# Mutating a minibinder against a DUF4268 protein

The target is a DUF4268 domain-containing protein from Paludibacteraceae.

Target sequence: MYSREELKILKKEFWEGFGEYSSSLPALRFKRRNFLLHNTRFKGVSLKFDATREGAFVILEISHKDTARQQRIYDHFLRYKVILEEDFPDGLIWEEMYLLETGQMVSRIYTMQANLDIHRRAHWPDFYRFMADAMIRLERNFLDVKSAWSE

Starting binder: DLLEVLNRWRRIAKKVVEEAKTEETKKAAEVVSKEFDKLYEKSKKEGKVDKEEFLELIKELIEIIKN

The two are predicted to dock like this:
Amino acid sequence: MYSREELKILKKEFWEGFGEYSSSLPALRFKRRNFLLHNTRFKGVSLKFDATREGAFVILEISHKDTARQQRIYDHFLRYKVILEEDFPDGLIWEEMYLLETGQMVSRIYTMQANLDIHRRAHWPDFYRFMADAMIRLERNFLDVKSAWSE
Amino acid sequence: DLLEVLNRWRRIAKKVVEEAKTEETKKAAEVVSKEFDKLYEKSKKEGKVDKEEFLELIKELIEIIKN
């Protein structure tokens, strides 16, 4: 069992290790060093990673103060679901309403790999591989949806 | 590699055909999907992709997806 301080150190090591892993990948190396949020140039839309005791997550998150606008953005991605889900054979998980720990209501469109636990260092290579591979595909597909229909 | 991008859109077109909800949409998607197949085979043979033809097919497919 880890103390609160030990968990902070563990998580820092995890994300630093992912930083080293991803910096060695051509598709990710020059574009992204910030692994929690990406500047997508699409207001209200972020691409992010998450790693928990339940698994690895790669997430397109939609967050806007105006609920109607947040819903319109979500419906936009839903219209182009076939493009966004390309090269995800099992599809993506679509959550129109998801409550963050902060109390904020967002929309999420994501993929995850279960049976991975961030507390287990032996799992970390599998976290890194999944997160990098899925983000490469999700970002590529997101850009196709954005470039076809943005503004 | 532009040929890889074209092949990805060819796969997208095939999924649009599979997921079409009306016969009208399915027939329109099938036409565009066949054109993507033709362009892909032509591009492999010639070693290059005609960008104008590729963009036109993408536009047609996107109009089908809107419905």

All structures here are computed rather than measured, as is every gain, loss or tie in binding.

## Round 1: R8->Y

Binder R8, in helix 1, has no assignable contacts, because the starting design has no reliable docking position. R8->Y likely makes a looser binder. Its placement is just as uncertain, so contacts cannot explain the decline. The starting design remains the current lead.

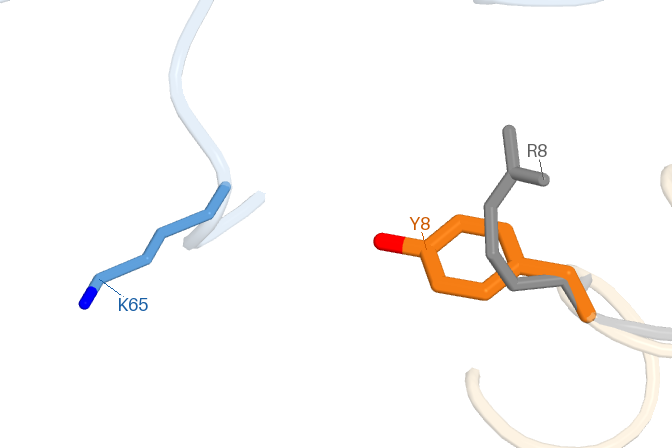
R8->Y near target K65, with the old binder laid onto the new pose (old side chain gray, new one orange, target residues blue). These views use one predicted model apiece and draw its polar contacts as dashes; a bond that most other predictions lack is treated as absent in the text.

## Round 2: V16->T

Binder V16, also in helix 1, likewise has no known partner. The predicted verdict on V16->T is a greatly improved binder, which becomes the current lead.

The complex now has a defined arrangement, with T16 grazing target V82. Threonine adds a hydroxyl at about the size of valine, but so light a contact does not explain the gain.

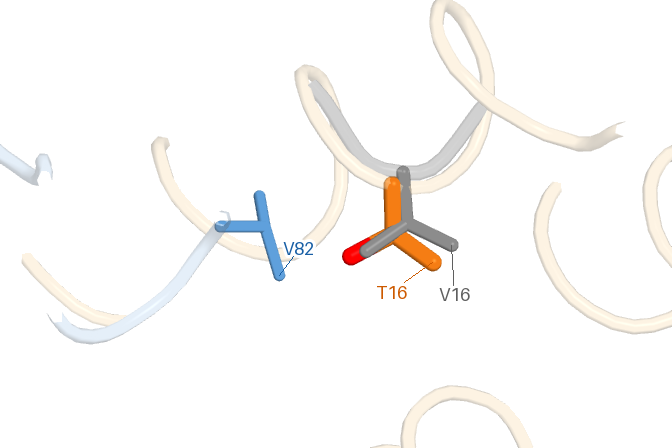
V16->T with target V82.

## Round 3: I12->H

Binder I12, in helix 1, rests against target V82 and E86. With I12->H, the modelled grip stays about as it was, and the mutation is not kept.

The binder shifts, and H12 lies against target I83 and E86 while hydrogen bonding to D144. Binder R8 and W9 gain contacts, but R11 loses its salt bridge to target E86 and K15 leaves target V82. Gains and losses seem to cancel.

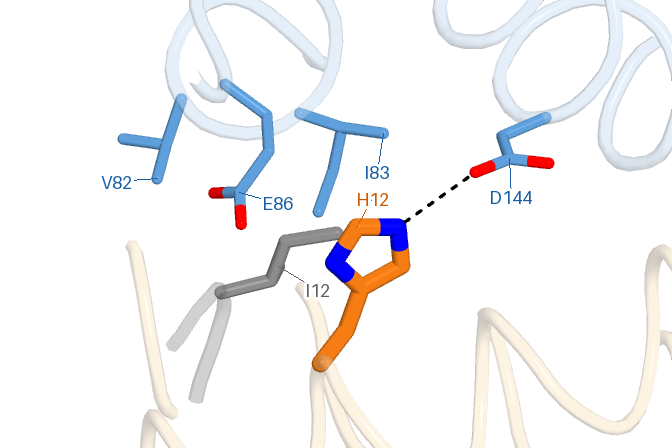
I12->H with target V82, I83, E86 and D144.

## Round 4: E19->Q, I65->V and K66->I

Binder E19, in helix 1, brushes target V82. In helix 3, I65 sits against target Y80, V82 and I83, and K66 against Y80. When all three mutations are applied, contact with the target should weaken sharply.

The variant has no dependable placement and is dropped. This round alone cannot show which change is responsible.

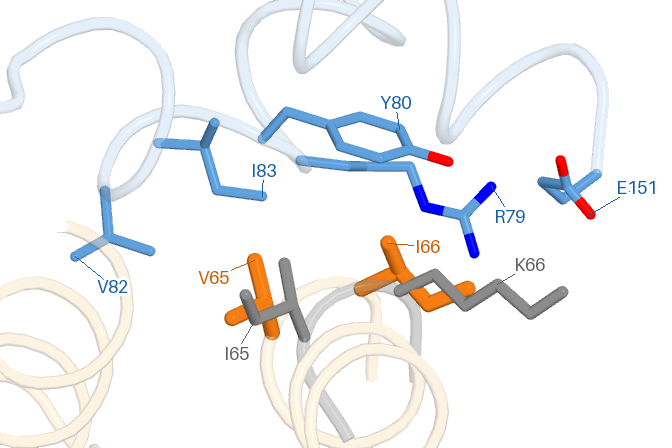
I65->V and K66->I with target R79, Y80, V82, I83 and E151.

## Round 5: R11->H

Binder R11, in helix 1, forms a salt bridge with target E86. R11->H likely disfavors complex formation strongly, so arginine stays.

The model no longer settles on an arrangement. Histidine is shorter and mostly uncharged, probably a poor partner for this acidic part of the target.

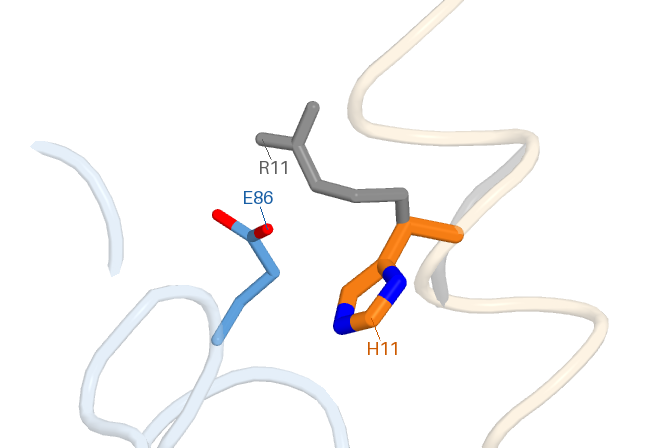
R11->H with target E86, the variant laid onto the earlier design's pose.

## Round 6: I65->V

Binder I65 covers the hydrophobic patch of target Y80, V82 and I83. With I65->V alone, binding is expected to fall far below that of the current lead, which stands.

Docking becomes uncertain. Valine is one carbon smaller and may underfill the patch. This mutation could by itself account for the outcome of round 4.

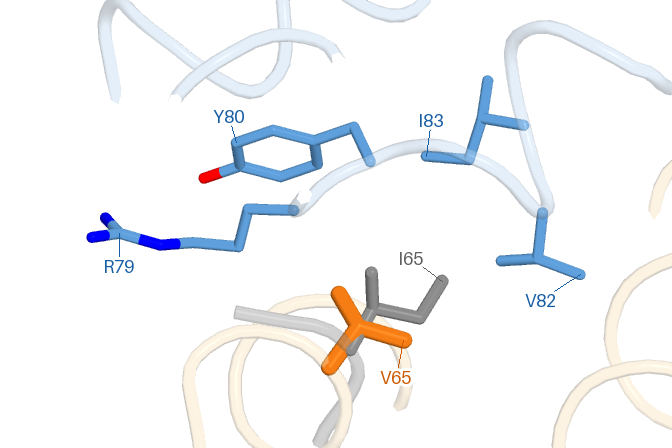
I65->V with target R79, Y80, V82 and I83, the variant laid onto the earlier design's pose.

## Round 7: I12->N

Binder I12 lies against target V82 and E86. I12->N likely makes a much looser binder than the current lead and is discarded.

No clear binding position remains. Since histidine is tolerated, polarity alone is an unlikely cause. The small amide may offer too little packing surface.

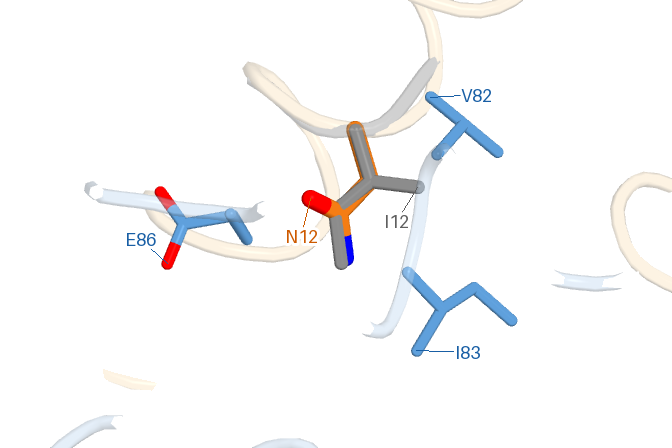
I12->N with target V82, I83 and E86, the variant laid onto the earlier design's pose.

## Round 8: R11->F

Binder R11 pairs with target E86. For R11->F, the computed verdict is a badly impaired binder, and the current lead is unchanged.

The variant cannot be placed with confidence. Phenylalanine brings bulk without charge, which suggests that a ring is no substitute for a flexible, positive side chain here.

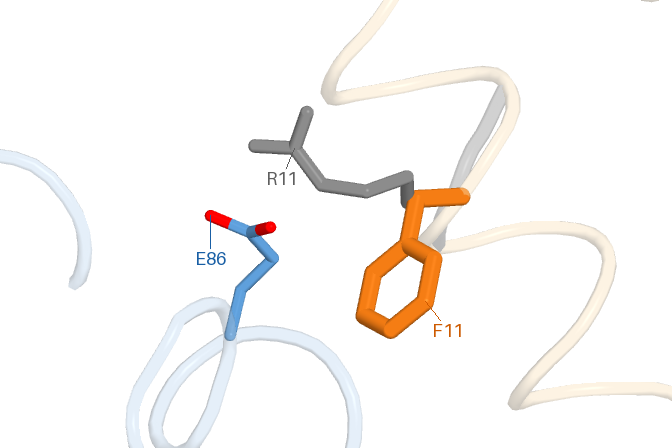
R11->F with target E86, the variant laid onto the earlier design's pose.

## Round 9: R8->Y, R11->E and K15->A

In helix 1, binder R8 forms a salt bridge with target D144 and leans on the similarly charged R140. R11 pairs with target E86, and K15 touches target V82. These mutations greatly loosen the predicted grip and are not kept.

The docking is unresolved. Losing three positive charges and adding a negative one plausibly clashes with this acidic surface, though the individual effects cannot be separated.

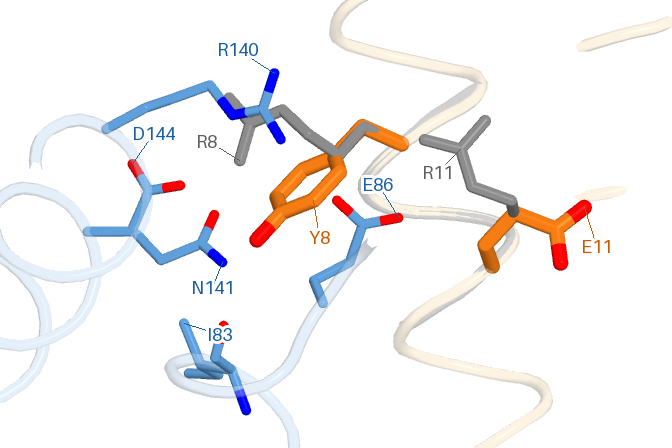
R8->Y and R11->E with target I83, E86, R140, N141 and D144, the variant laid onto the earlier design's pose.

## Round 10: R11->K, I12->L and K66->N

Binder R11 pairs with target E86, I12 contacts target V82 and E86, and K66 rests on target Y80. With these mutations, binding should persist roughly unchanged, so the current lead stays.

The binder repositions. K11 has no stable partner, L12 meets target I83, and N66 hydrogen bonds to the backbone of target R79. Binder W9 trades target D144 for Y80 and S147, while L55 replaces I62 against target A148. As in round 3, other contacts appear to compensate for the missing salt bridge.

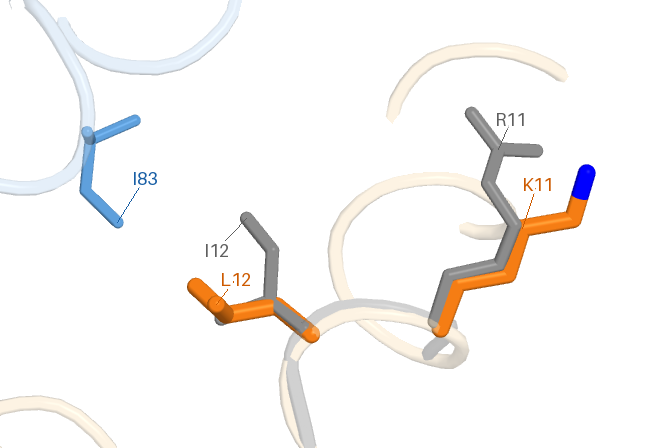
I12->L and R11->K with target I83, the old binder laid onto the new pose.

## Round 11: I65->M

Binder I65 nestles against target Y80, V82 and I83. I65->M likely hinders complex formation severely, and isoleucine is retained.

The placement is again unreliable. Methionine is hydrophobic but longer and unbranched. Together with valine, it suggests that this patch selects for shape as well as hydrophobicity.

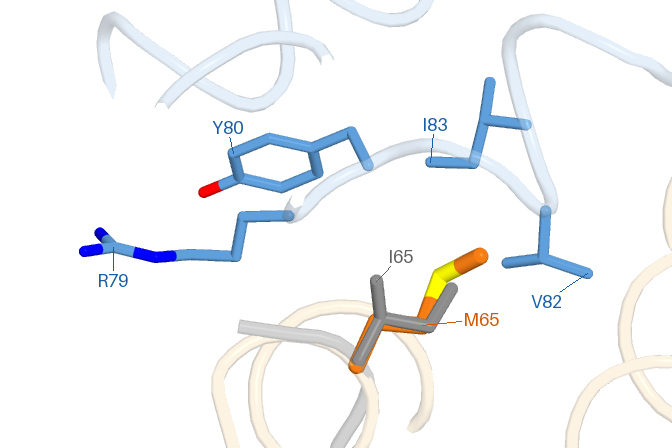
I65->M with target R79, Y80, V82 and I83, the variant laid onto the earlier design's pose.

## Round 12: V5->E

Binder V5, early in helix 1, makes no lasting contact with the target. With V5->E, binding is expected to increase, and the variant becomes the current lead.

E5 just reaches target R140. Binder R8 gains a hydrogen bond to target N141, while I62 loses touch with target A148. The new negative charge may ease the repulsion between binder R8 and target R140.

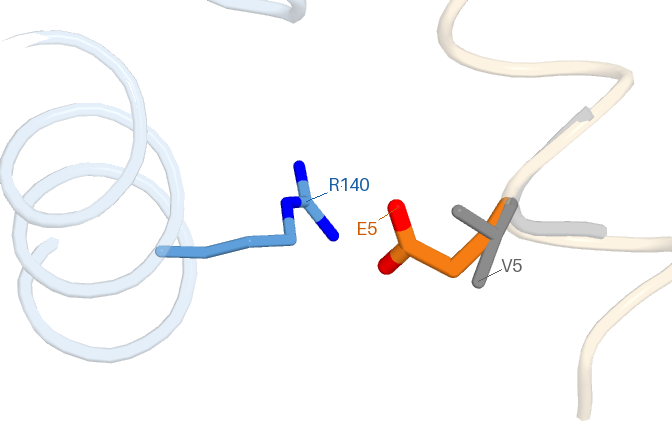
V5->E with target R140.

## Round 13: R8->E

Binder R8 now contacts target E86 and R140, hydrogen bonds to N141 and forms a salt bridge with D144. R8->E likely makes a far looser binder and is set aside.

No trustworthy arrangement emerges. Glutamate might suit target R140, but repulsion from E86 and D144 probably dominates.

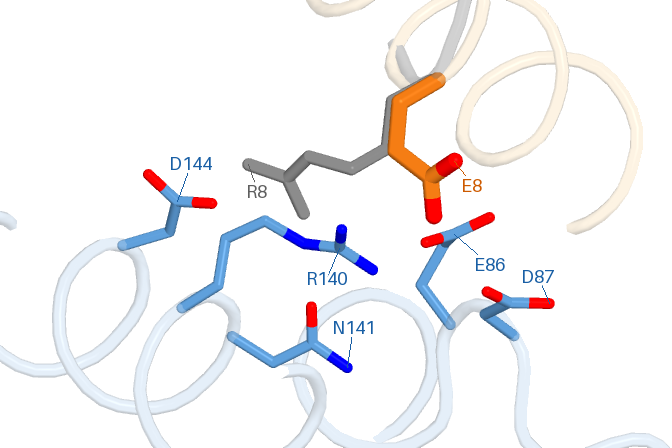
R8->E with target E86, D87, R140, N141 and D144, the variant laid onto the earlier design's pose.

## Round 14: K66->A

Binder K66, near the end of helix 3, touches target Y80 and makes a backbone hydrogen bond to target R79. The prediction for K66->A is an improved binder, which takes over as the current lead.

A66 keeps both interactions, so contacts do not explain the gain. Perhaps the long, charged side chain is unnecessary, and a compact helix-favoring residue serves better.

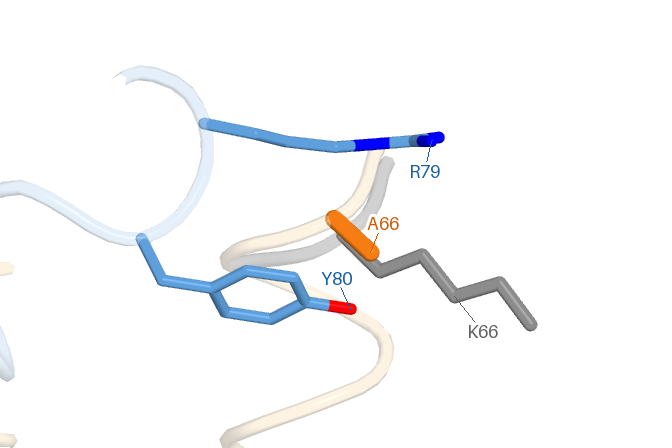
K66->A with target R79 and Y80.

## Round 15: T25->K, K26->R and I62->Y

Binder T25 and K26, in helix 2, have no regular target partners, while I62, in helix 3, skims target Y80 and I83. Together the mutations tighten the modelled grip, and all three enter the current lead.

K25 and R26 still make no lasting contact. Y62 lies against target Y80, I83 and A148 and hydrogen bonds to the backbone of D144, while binder E5 now sits near that same acidic residue. The larger ring and its hydroxyl are a plausible source of the gain, but Y62 is never tested alone.

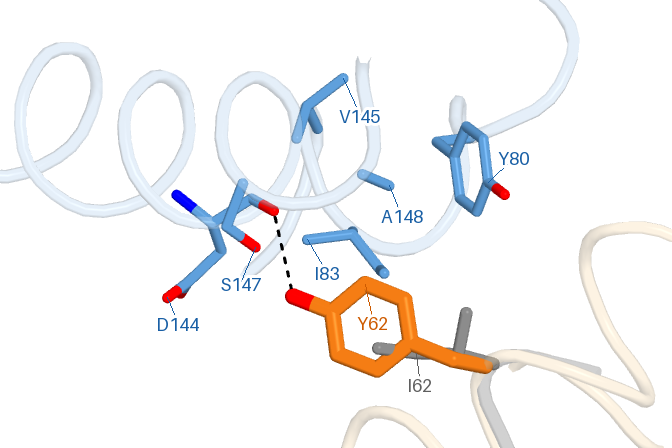
I62->Y with target Y80, I83, D144, V145, S147 and A148.

## Round 16: A66->D

Binder A66 rests on target Y80. When A66->D is applied, contact with the target should weaken greatly, so alanine stays.

The model loses its defined docking. Asparagine is tolerated here in round 10, albeit alongside other mutations, so the likely problem is a negative charge beside the aromatic ring and nearby target backbone.

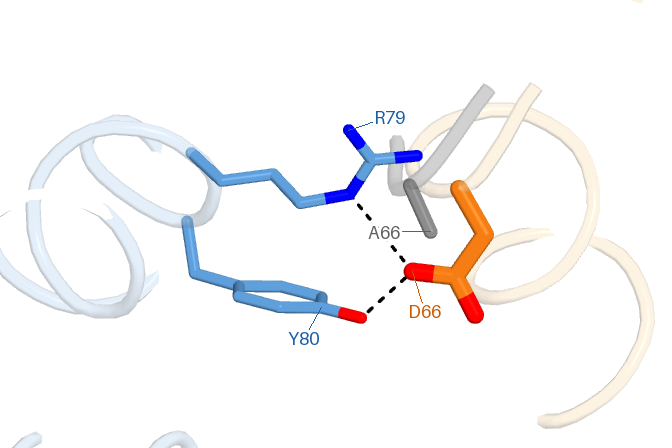
A66->D with target R79 and Y80.

## Round 17: R8->F, R11->Q and K15->L

Binder R8 forms salt bridges with target E86 and D144 and also contacts R140 and N141. R11 pairs with target E86, and K15 lies on target V82. These mutations likely disfavor complex formation heavily and are not kept.

The variant has no reliable placement. As in round 9, stripping positive charge from helix 1 is the probable cause, without any one mutation being singled out.

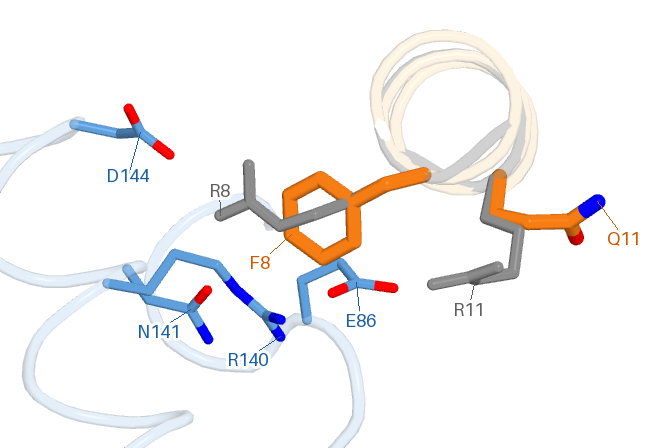
R8->F and R11->Q with target E86, R140, N141 and D144, the variant laid onto the earlier design's pose.

## What this target wants from a binder

The best design is that of round 15, carrying V5->E, V16->T, T25->K, K26->R, I62->Y and K66->A. It has a confidently modelled interface and is predicted to bind far better than the start.

Final binder: DLLEELNRWRRIAKKTVEEAKTEEKRKAAEVVSKEFDKLYEKSKKEGKVDKEEFLELIKELYEIIAN

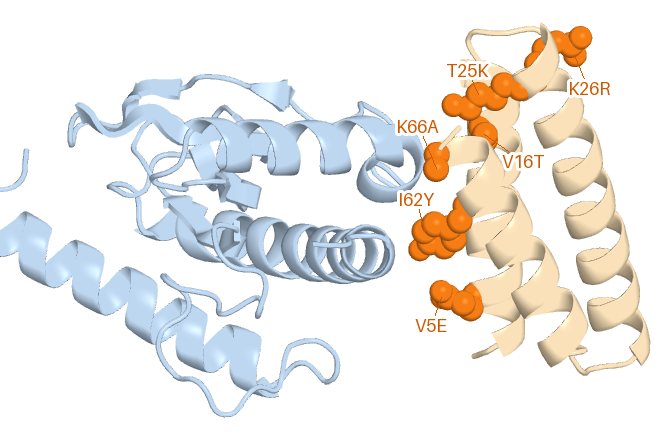
The final complex, with the target pale blue, the binder pale orange and side chains that differ from the start as orange spheres.

On binder helix 1, the predictions favor positive charge facing target E86 and D144: arginine at 8, and arginine or possibly lysine at 11. Position 12 suits isoleucine, with histidine and apparently leucine tolerated. W9 contacts target I83 and D144, and K15 contacts V82, though neither is tested alone. Glutamate at 5 helps, and threonine at 16 brings a large, unexplained gain.

On binder helix 3, the predictions favor a close fit to target Y80, V82 and I83: isoleucine at 65, a small neutral alanine at 66, and probably tyrosine at 62.

They argue against acidic residues at binder positions 8 and 66, histidine or phenylalanine at 11, asparagine at 12, and valine or methionine at 65.